# Changing an antibody Fv against a Paraburkholderia integrase DNA-binding domain-containing protein

Target sequence: MALTDVTIRNTKPGKKQQKLYNGGGLLLVTPTGSKRWIFKYRFAGKEKSLALGVYPDVPLADARKRRDDAREKLAAKH

Starting Fv, with its heavy chain (HC) and light chain (LC) each numbered sequentially: VH: EVQLQESGPSLVKPSQTLSLTCSVTGVSIDVHEWNWIRKFPGNKFEYMGYIYILGGAYYNPSLKSRISFTRDTSKNQFYLKLNSVTTEDTATYYCAIQDLDIWGAGTTVTVSS VL: DVVMTQSPVSLPVSLGDQASISCRSSQSLVDYEGDSLLHWFLQKPGQSPKLLIYKASNRESGVPDRFSGSGSGTDFTFKISRVEAEDLGVYFCFQDLDEPFTFGGGTKLEIK

Predicted starting complex, target first:
Amino acid sequence: MALTDVTIRNTKPGKKQQKLYNGGGLLLVTPTGSKRWIFKYRFAGKEKSLALGVYPDVPLADARKRRDDAREKLAAKH
Amino acid sequence: EVQLQESGPSLVKPSQTLSLTCSVTGVSIDVHEWNWIRKFPGNKFEYMGYIYILGGAYYNPSLKSRISFTRDTSKNQFYLKLNSVTTEDTATYYCAIQDLDIWGAGTTVTVSS
Amino acid sequence: DVVMTQSPVSLPVSLGDQASISCRSSQSLVDYEGDSLLHWFLQKPGQSPKLLIYKASNRESGVPDRFSGSGSGTDFTFKISRVEAEDLGVYFCFQDLDEPFTFGGGTKLEIK
Repeated sequence: MALTDVTIRNTKPGKKQQKLYNGGGLLLVTPTGSKRWIFKYRFAGKEKSLALGVYPDVPLADARKRRDDAREKLAAKH
Repeated sequence: EVQLQESGPSLVKPSQTLSLTCSVTGVSIDVHEWNWIRKFPGNKFEYMGYIYILGGAYYNPSLKSRISFTRDTSKNQFYLKLNSVTTEDTATYYCAIQDLDIWGAGTTVTVSS
Repeated sequence: DVVMTQSPVSLPVSLGDQASISCRSSQSLVDYEGDSLLHWFLQKPGQSPKLLIYKASNRESGVPDRFSGSGSGTDFTFKISRVEAEDLGVYFCFQDLDEPFTFGGGTKLEIK
């Protein structure tokens, strides 16, 4: 199911870090309530994550563009 | 092999801006996140923040009004500016790659009249 | 901020002793995959920090097997099975689950 802005706004922090899928990327909701956009990738055989920004400073549409830009940048280096 | 090296002034006067450079070899800075960390006298570390892969940064809220990070991919360098320093900003400053498995050697900055 | 509490502050040992260091966090450090984002560093005098253990129990490449980490959630332990002279320095736990990321206060491992 596609992530929506309503779902993001209504997601409250819990005791553990939560994830919301964003089509090849993730929004992480931390116990303190920070909502971070991340992109997972593999480098030198290891799974890695990189940050794309924080919601709402980086809204959903911008996060999707940043995810696609990051994927392209990492692919061009490999 | 990836290497990081901090450079900048060793002495800064109170109320001035501290400017530091991290020079990176062995990897392009535009495909990783990059961190600034400082260690105060007394073995106390403070995580200062990191630079996102696409530009922009996360800053520790304790420093947010005074701190900025920038980078120059053509020089493979990234930078720290800390405004309005006081003696409490005296520390050894480190840059480090994304997962903190590679650090620079550190540069000690003293804030004193 | 997530508070990281290390004990002891100073740990005097004889060479060959076991050493055990505790780190407790004020919040769970468990990520969405079930890993605890708690890491252990050593800083020797005059050197940069060196990563020893990542995600609570994983030894970084090149780190001797006498170093180990255990625990999950909020309570973590770092152990050295047989202390060697090269192990002396200050050990720090560090969390990168929740921003701002935070370090423990350090444990100085020293010869008694």

All structures here are modeled, and all effects on binding are computed estimates that no experiment has tested.

## Trial 1: HC S28L

Q: HC Ser28, in CDR-H1, only grazes target Lys77. What does leucine do here?

A: Predicted binding is about the same, so the starting design remains the baseline. Leu28 finds no lasting contact, and the position probably lies too far toward the rim for a hydrophobic side chain to help.

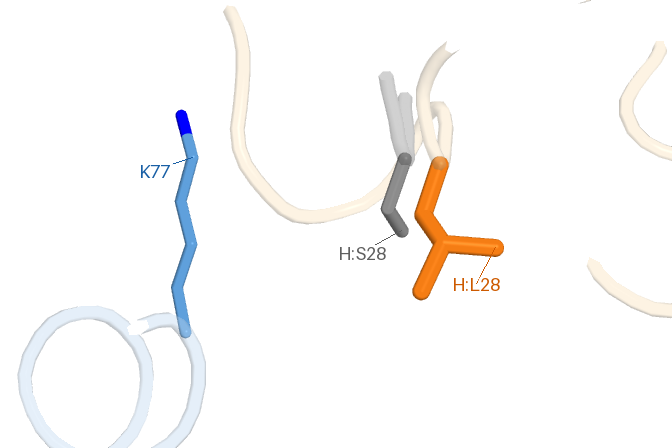
HC S28L beside target Lys77, with the old side chain gray, the new one orange and target residues blue. Throughout, dashed lines are the polar contacts of just the one model drawn; only those that persist from model to model count as bonds in the text.

## Trial 2: HC Y52E

Q: HC Tyr52, in CDR-H2, rests against target Ala51 and Gly53. How does glutamate compare?

A: The change is predicted to weaken binding and is dropped. The variant cannot be placed reliably on the target. Small residues leave a strand's backbone exposed, and a flat ring probably covers that surface better than a carboxylate does.

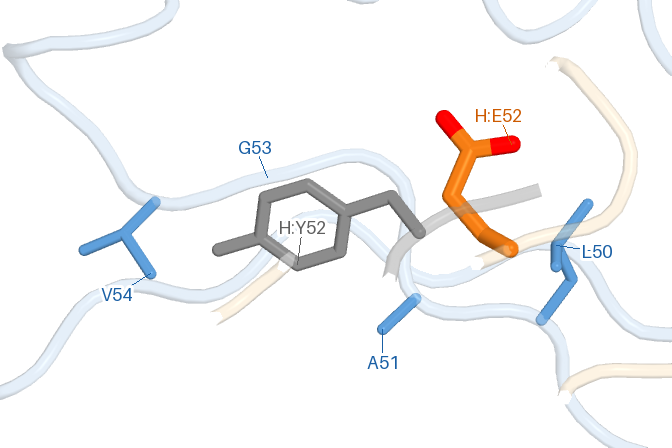
HC Y52E with target Leu50, Ala51, Gly53 and Val54.

## Trial 3: HC Q98E

Q: HC Gln98, in CDR-H3, hydrogen-bonds to target Tyr41 and the backbone of target Ser49. What follows when its amide becomes an acid?

A: Predicted binding holds roughly level, and the baseline stays. Glu98 forms a salt bridge with target Lys48 but gives up both hydrogen bonds, apparently an even trade.

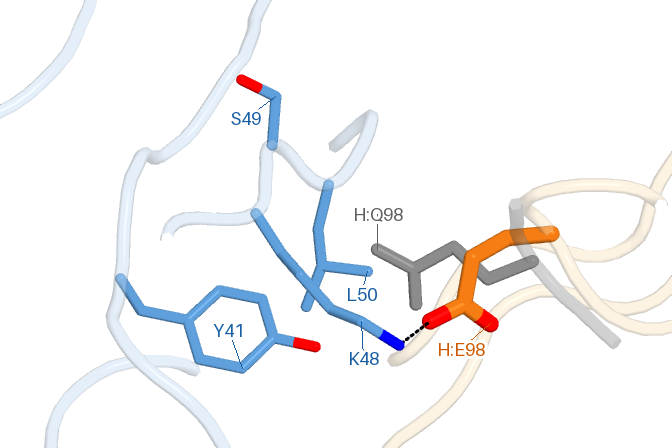
HC Q98E among target Tyr41, Lys48, Ser49 and Leu50.

## Trial 4: HC E33D and LC D98E

Q: HC Glu33, in CDR-H1, lies against target Leu50 and Ala51 and hydrogen-bonds to the latter's backbone. LC Asp98, in CDR-L3, nestles against target Thr30 and Thr32, hydrogen-bonding to both and to the Thr32 backbone. What if the first acid is shortened and the second lengthened?

A: Together the changes are predicted to strengthen binding, and both enter the baseline. Each acid keeps its partners. Elsewhere, HC Leu54 gains contact with target Lys73 and LC Tyr32 with target Gln18, while HC Ile53 loses target Leu74. The new lengths may seat the Fv better, but neither change can be credited alone.

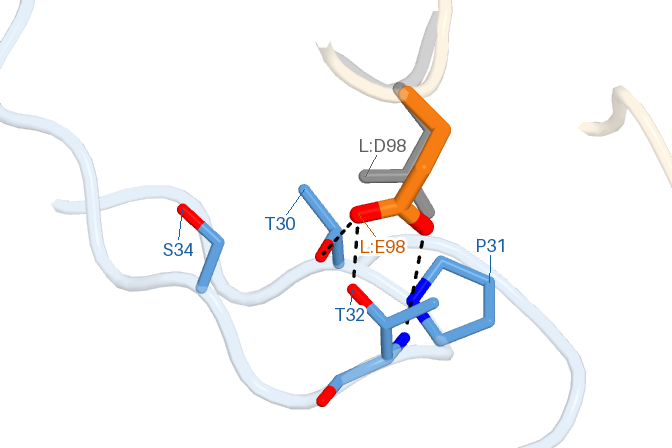
LC D98E with target Thr30, Pro31, Thr32 and Ser34.

## Trial 5: LC E60D

Q: LC Glu60, in CDR-L2, brushes target Lys46. Does a shorter acid make a difference?

A: Predicted binding is essentially unchanged, and Glu60 stays. Asp60 has no persistent target partner, which suggests that the original contact contributes little.

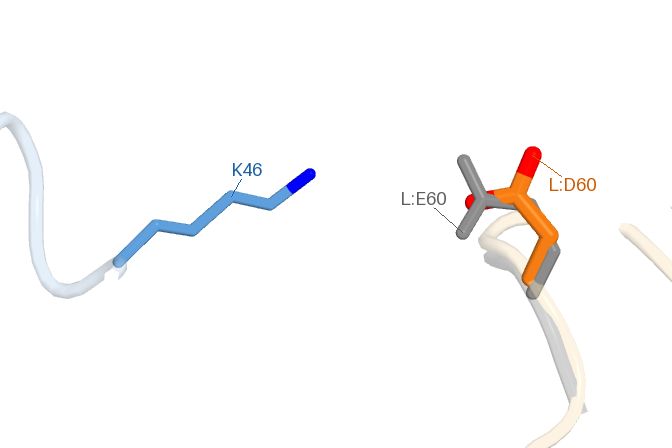
LC E60D near target Lys46.

## Trial 6: HC I53D and LC Y32R

Q: HC Ile53, in CDR-H2, touches target Leu50. LC Tyr32, in CDR-L1, sits among target Gln17, Gln18, Lys19, Leu26 and Leu28, hydrogen-bonding to target Lys40 and, through its backbone, to Gln17. What happens when both become charged?

A: Predicted binding is much weaker, and the pair is discarded. No dependable arrangement of the complex emerges. Aspartate would bring charge against a leucine, while arginine would replace a well-surrounded ring with a positive group near two lysines. Either could be responsible.

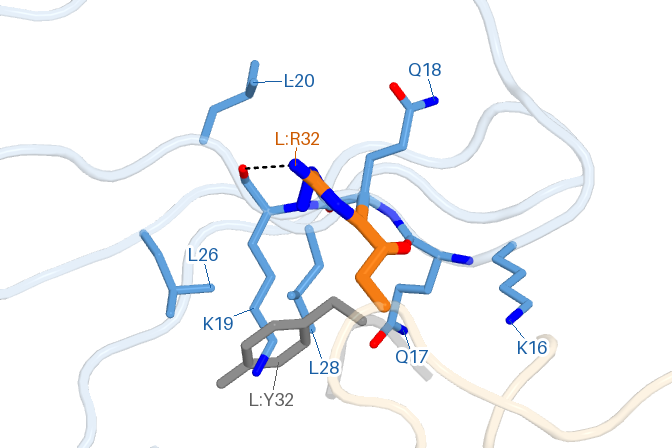
LC Y32R with target Lys16 through Leu20, Leu26 and Leu28.

## Trial 7: LC E98T

Q: LC Glu98 hydrogen-bonds to target Thr30 and Thr32. How does threonine, also a hydrogen-bonding residue, fare in its place?

A: It is predicted to diminish binding sharply, so Glu98 stays. The model finds no convincing placement for the variant. Aspartate and glutamate both engage this site, suggesting that its hydroxyls and backbone need a carboxylate, whose oxygens can accept several hydrogen bonds at once.

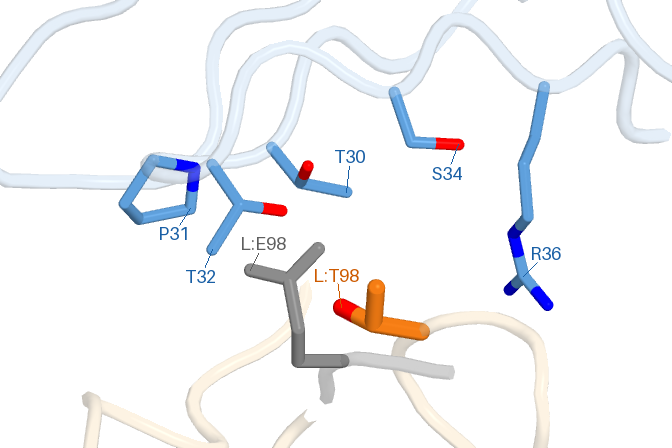
LC E98T facing target Thr30, Pro31, Thr32, Ser34 and Arg36.

## Trial 8: LC V30W

Q: LC Val30, in CDR-L1, leans on target Lys16 and shares a backbone-to-backbone hydrogen bond with target Gln17. What comes of a much larger side chain?

A: Tryptophan is predicted to boost binding and joins the baseline. Its partners are the same as valine's, so the contacts alone do not explain the gain. The broad indole may cover more of the lysine's hydrocarbon chain or attract its positive tip.

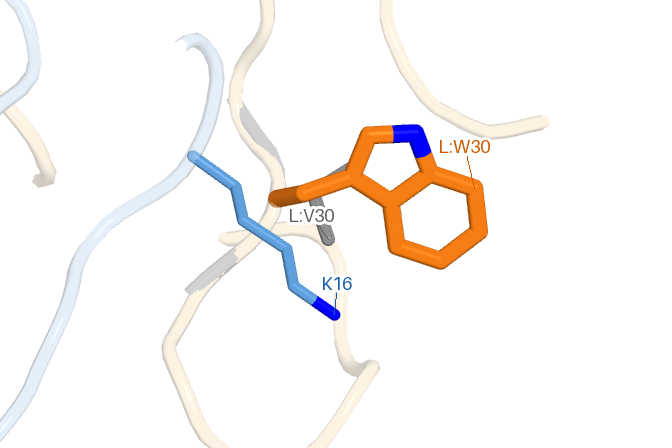
LC V30W next to target Lys16.

## Trial 9: HC H32L and LC D31N

Q: HC His32, in CDR-H1, contacts target Phe43, and LC Asp31, in CDR-L1, just reaches target Gln17. What do leucine and asparagine do in their places?

A: The pair is predicted to weaken binding greatly and is not kept. Leu32 lies against target Lys48 instead, and Asn31 still only skims Gln17. HC Val31 gains contacts with target Tyr41 and Phe43, while HC Gln98 loses its bond to Tyr41. Leucine cannot complement the lysine's charge, and asparagine removes an acid near a lysine-rich surface, but the cause remains unresolved.

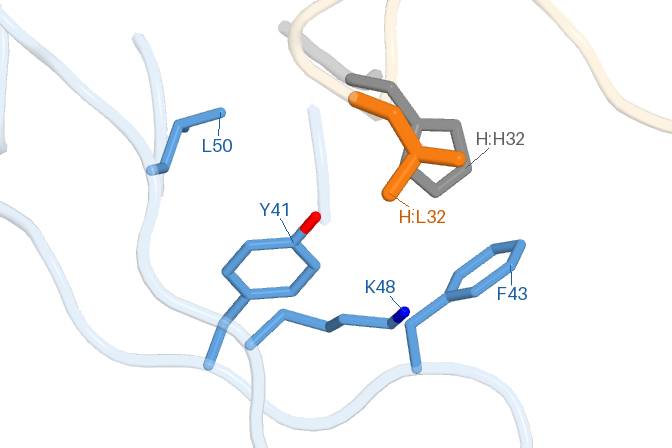
HC H32L with target Tyr41, Phe43, Lys48 and Leu50.

## Trial 10: HC Y50W and LC L97Y

Q: HC Tyr50, in CDR-H2, covers target Ala51. LC Leu97, in CDR-L3, touches target Gln17 and Pro31, and its backbone hydrogen-bonds to target Arg36. What is the effect of enlarging both?

A: Predicted binding is far weaker, leaving the baseline as it is. How the variant sits on the target is uncertain. One or both of the bulkier rings may crowd an already close fit.

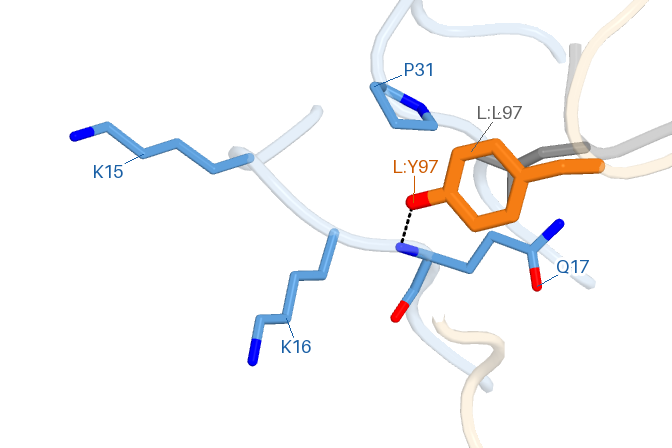
LC L97Y alongside target Lys15, Lys16, Gln17 and Pro31.

## Trial 11: HC D30E

Q: HC Asp30, in CDR-H1, forms a salt bridge with Lys73 on a target helix. Does extra reach matter?

A: Predicted binding barely moves, and Asp30 is retained. Glu30 pairs with both target Lys73 and Lys77 and also rests against the latter. Salt bridges to flexible, exposed lysines compete with water, which may be why the addition counts for little.

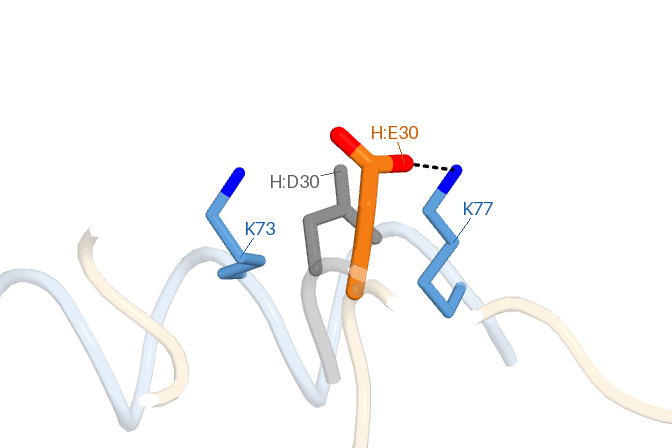
HC D30E with target Lys73 and Lys77.

## Trial 12: LC E98T

Q: With LC Trp30 now in the baseline, LC Glu98 still bonds to target Thr30 and Thr32. How does threonine do in this setting?

A: Once again predicted binding is much weaker, and the change is set aside. The complex has no trustworthy geometry, so the tryptophan apparently cannot make up for the missing carboxylate.

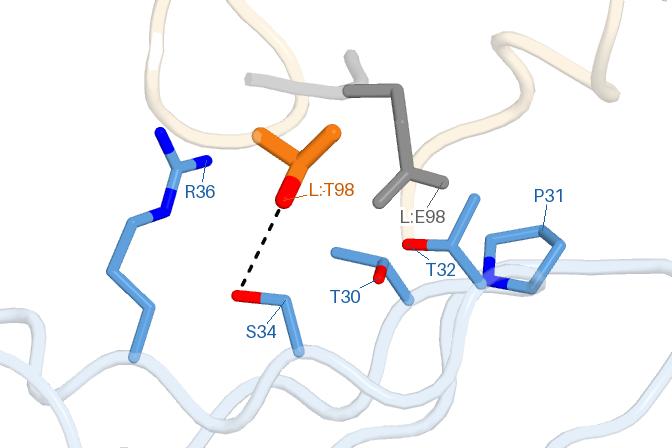
LC E98T with target Thr30, Pro31, Thr32, Ser34 and Arg36.

## Trial 13: LC E98Y

Q: What if LC Glu98, at the same target threonines, gives way to tyrosine, which carries a hydroxyl on a longer frame?

A: This change is predicted to diminish binding severely, and glutamate remains. The variant also lacks a reliable placement. With both a small and a large hydroxyl-bearing residue faring poorly, the acidic group looks more important than reach alone.

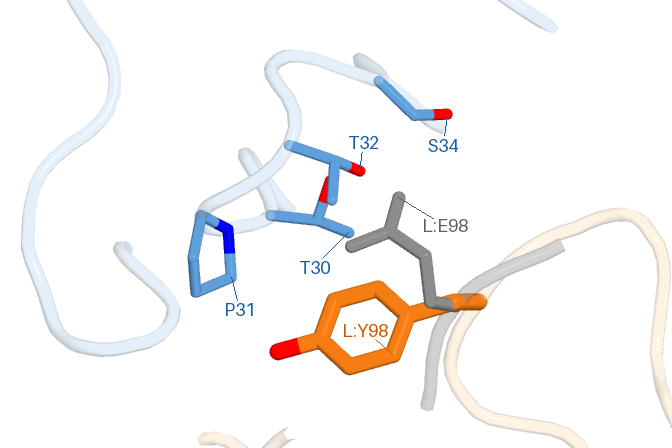
LC E98Y beside target Thr30, Pro31, Thr32 and Ser34.

## Trial 14: HC H32D

Q: HC His32 still contacts target Phe43. What does aspartate do there?

A: Predicted binding is stronger, and Asp32 enters the baseline. It leaves Phe43 and forms a salt bridge with target Lys48. HC Asp99 loses its own bridge to that lysine, and HC Gln98 loses its bond to target Tyr41. Position 32 may simply be the better place from which to meet the charge. The Phe43 and Tyr41 contacts of His32 and Gln98 also vanish in trial 9, so their loss alone is unlikely to explain that result.

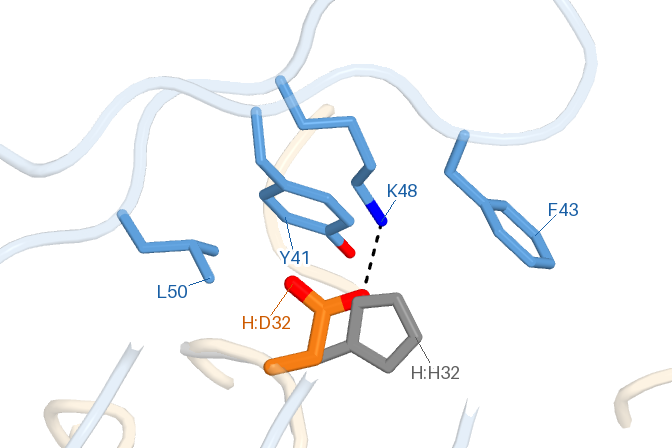
HC H32D among target Tyr41, Phe43, Lys48 and Leu50.

## Trial 15: HC Q98E

Q: HC Gln98 now hydrogen-bonds only to the backbone of target Ser49. How does glutamate compare in this baseline?

A: Predicted binding is about equal, so Gln98 stays. Glu98 preserves the backbone bond and adds a salt bridge to target Lys48. As in trial 3, the baseline already supplies an acid to that lysine, so another may be redundant.

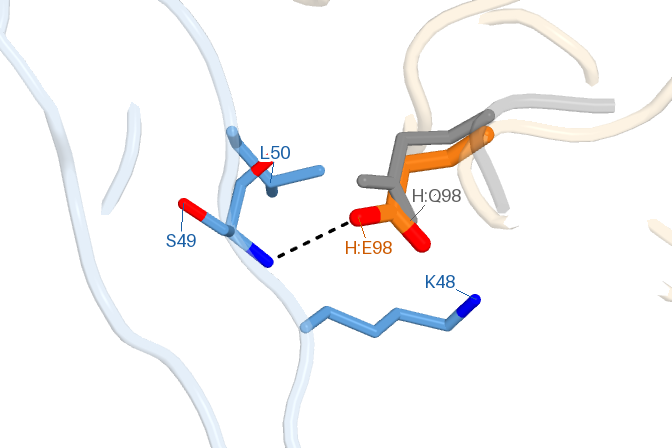
HC Q98E with target Lys48, Ser49 and Leu50.

## Trial 16: LC E99K

Q: LC Glu99, in CDR-L3, lies along target Arg36 and forms a salt bridge with it. What does reversing the charge do?

A: The change is predicted to weaken binding substantially and is left out. No credible complex is found. Lysine would remove the salt bridge and set two positive groups side by side, the likely source of the penalty.

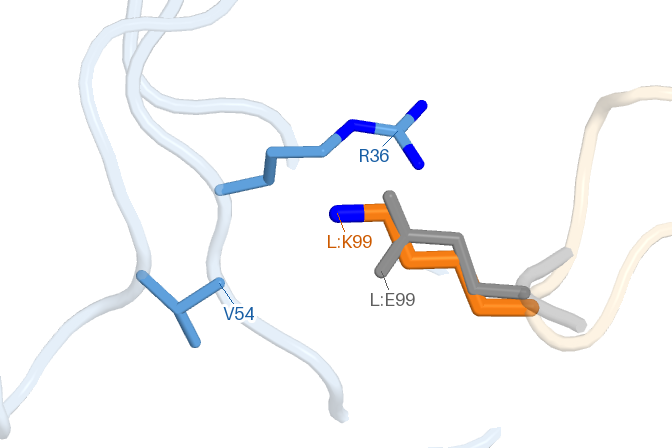
LC E99K, laid onto the earlier design's pose, with target Arg36 and Val54.

## Trial 17: HC Y52E and LC G34D

Q: HC Tyr52 now spans target Ala51, Leu52 and Gly53, while LC Gly34, in CDR-L1, has no regular target partner. What happens when both become acids?

A: Predicted binding is roughly unchanged, and neither is adopted. Glu52 touches only Ala51, HC Leu54 loses target Ala70, and Asp34 forms a salt bridge with target Lys16. Y52E alone is predicted to weaken binding in trial 2, so the new bridge may offset the lost ring. The baseline has also evolved since then, however, and may tolerate glutamate better.

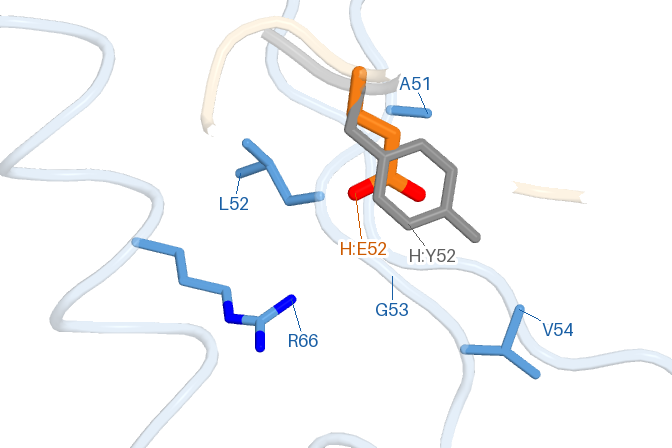
HC Y52E with target Ala51, Leu52, Gly53, Val54 and Arg66.

## The resulting design and what the target wants

The best design overall carries HC H32D, HC E33D, LC V30W and LC D98E. Its predicted binding is far stronger than the starting design's, with moderate confidence in the modeled interface.

Final sequence: VH: EVQLQESGPSLVKPSQTLSLTCSVTGVSIDVDDWNWIRKFPGNKFEYMGYIYILGGAYYNPSLKSRISFTRDTSKNQFYLKLNSVTTEDTATYYCAIQDLDIWGAGTTVTVSS VL: DVVMTQSPVSLPVSLGDQASISCRSSQSLWDYEGDSLLHWFLQKPGQSPKLLIYKASNRESGVPDRFSGSGSGTDFTFKISRVEAEDLGVYFCFQDLEEPFTFGGGTKLEIK

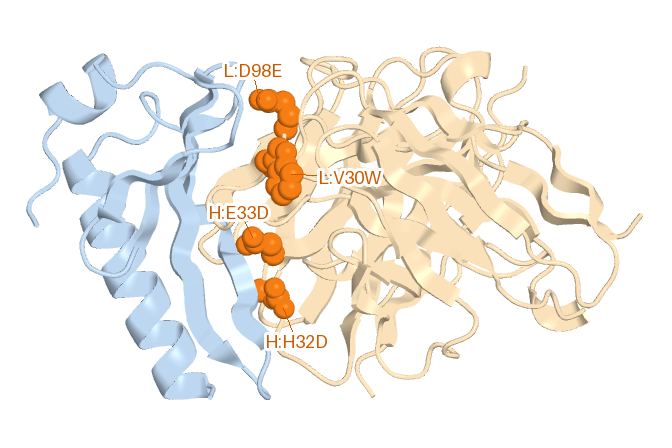
The whole final complex, target pale blue and binder pale orange, with side chains that differ from the start as orange spheres.

The predictions favor well-placed acids: LC Glu98 at target Thr30 and Thr32, LC Glu99 at target Arg36, and HC Asp32 at target Lys48. HC Asp33, adopted together with LC Glu98, holds the backbone of target Ala51. Either aspartate or glutamate at HC 30 serves the target's helical lysines.

They also favor aromatic and hydrophobic cover between those charges. LC Trp30 suits target Lys16, and HC Tyr52 suits the strand from target Ala51 to Gly53, though it is not indispensable in every setting. LC Tyr32 by target Leu26 and Leu28, and HC Ile53 by target Leu50, look worth preserving, although they are only changed as a pair.

The predictions argue against hydroxyl-bearing replacements at LC 98, a positive charge at LC 99, enlarging HC 50 and LC 97 together, and combining HC H32L with LC D31N. Additional salt bridges to lysines that already have a partner, and changes at the rim positions HC 28 and LC 60, are expected to offer little.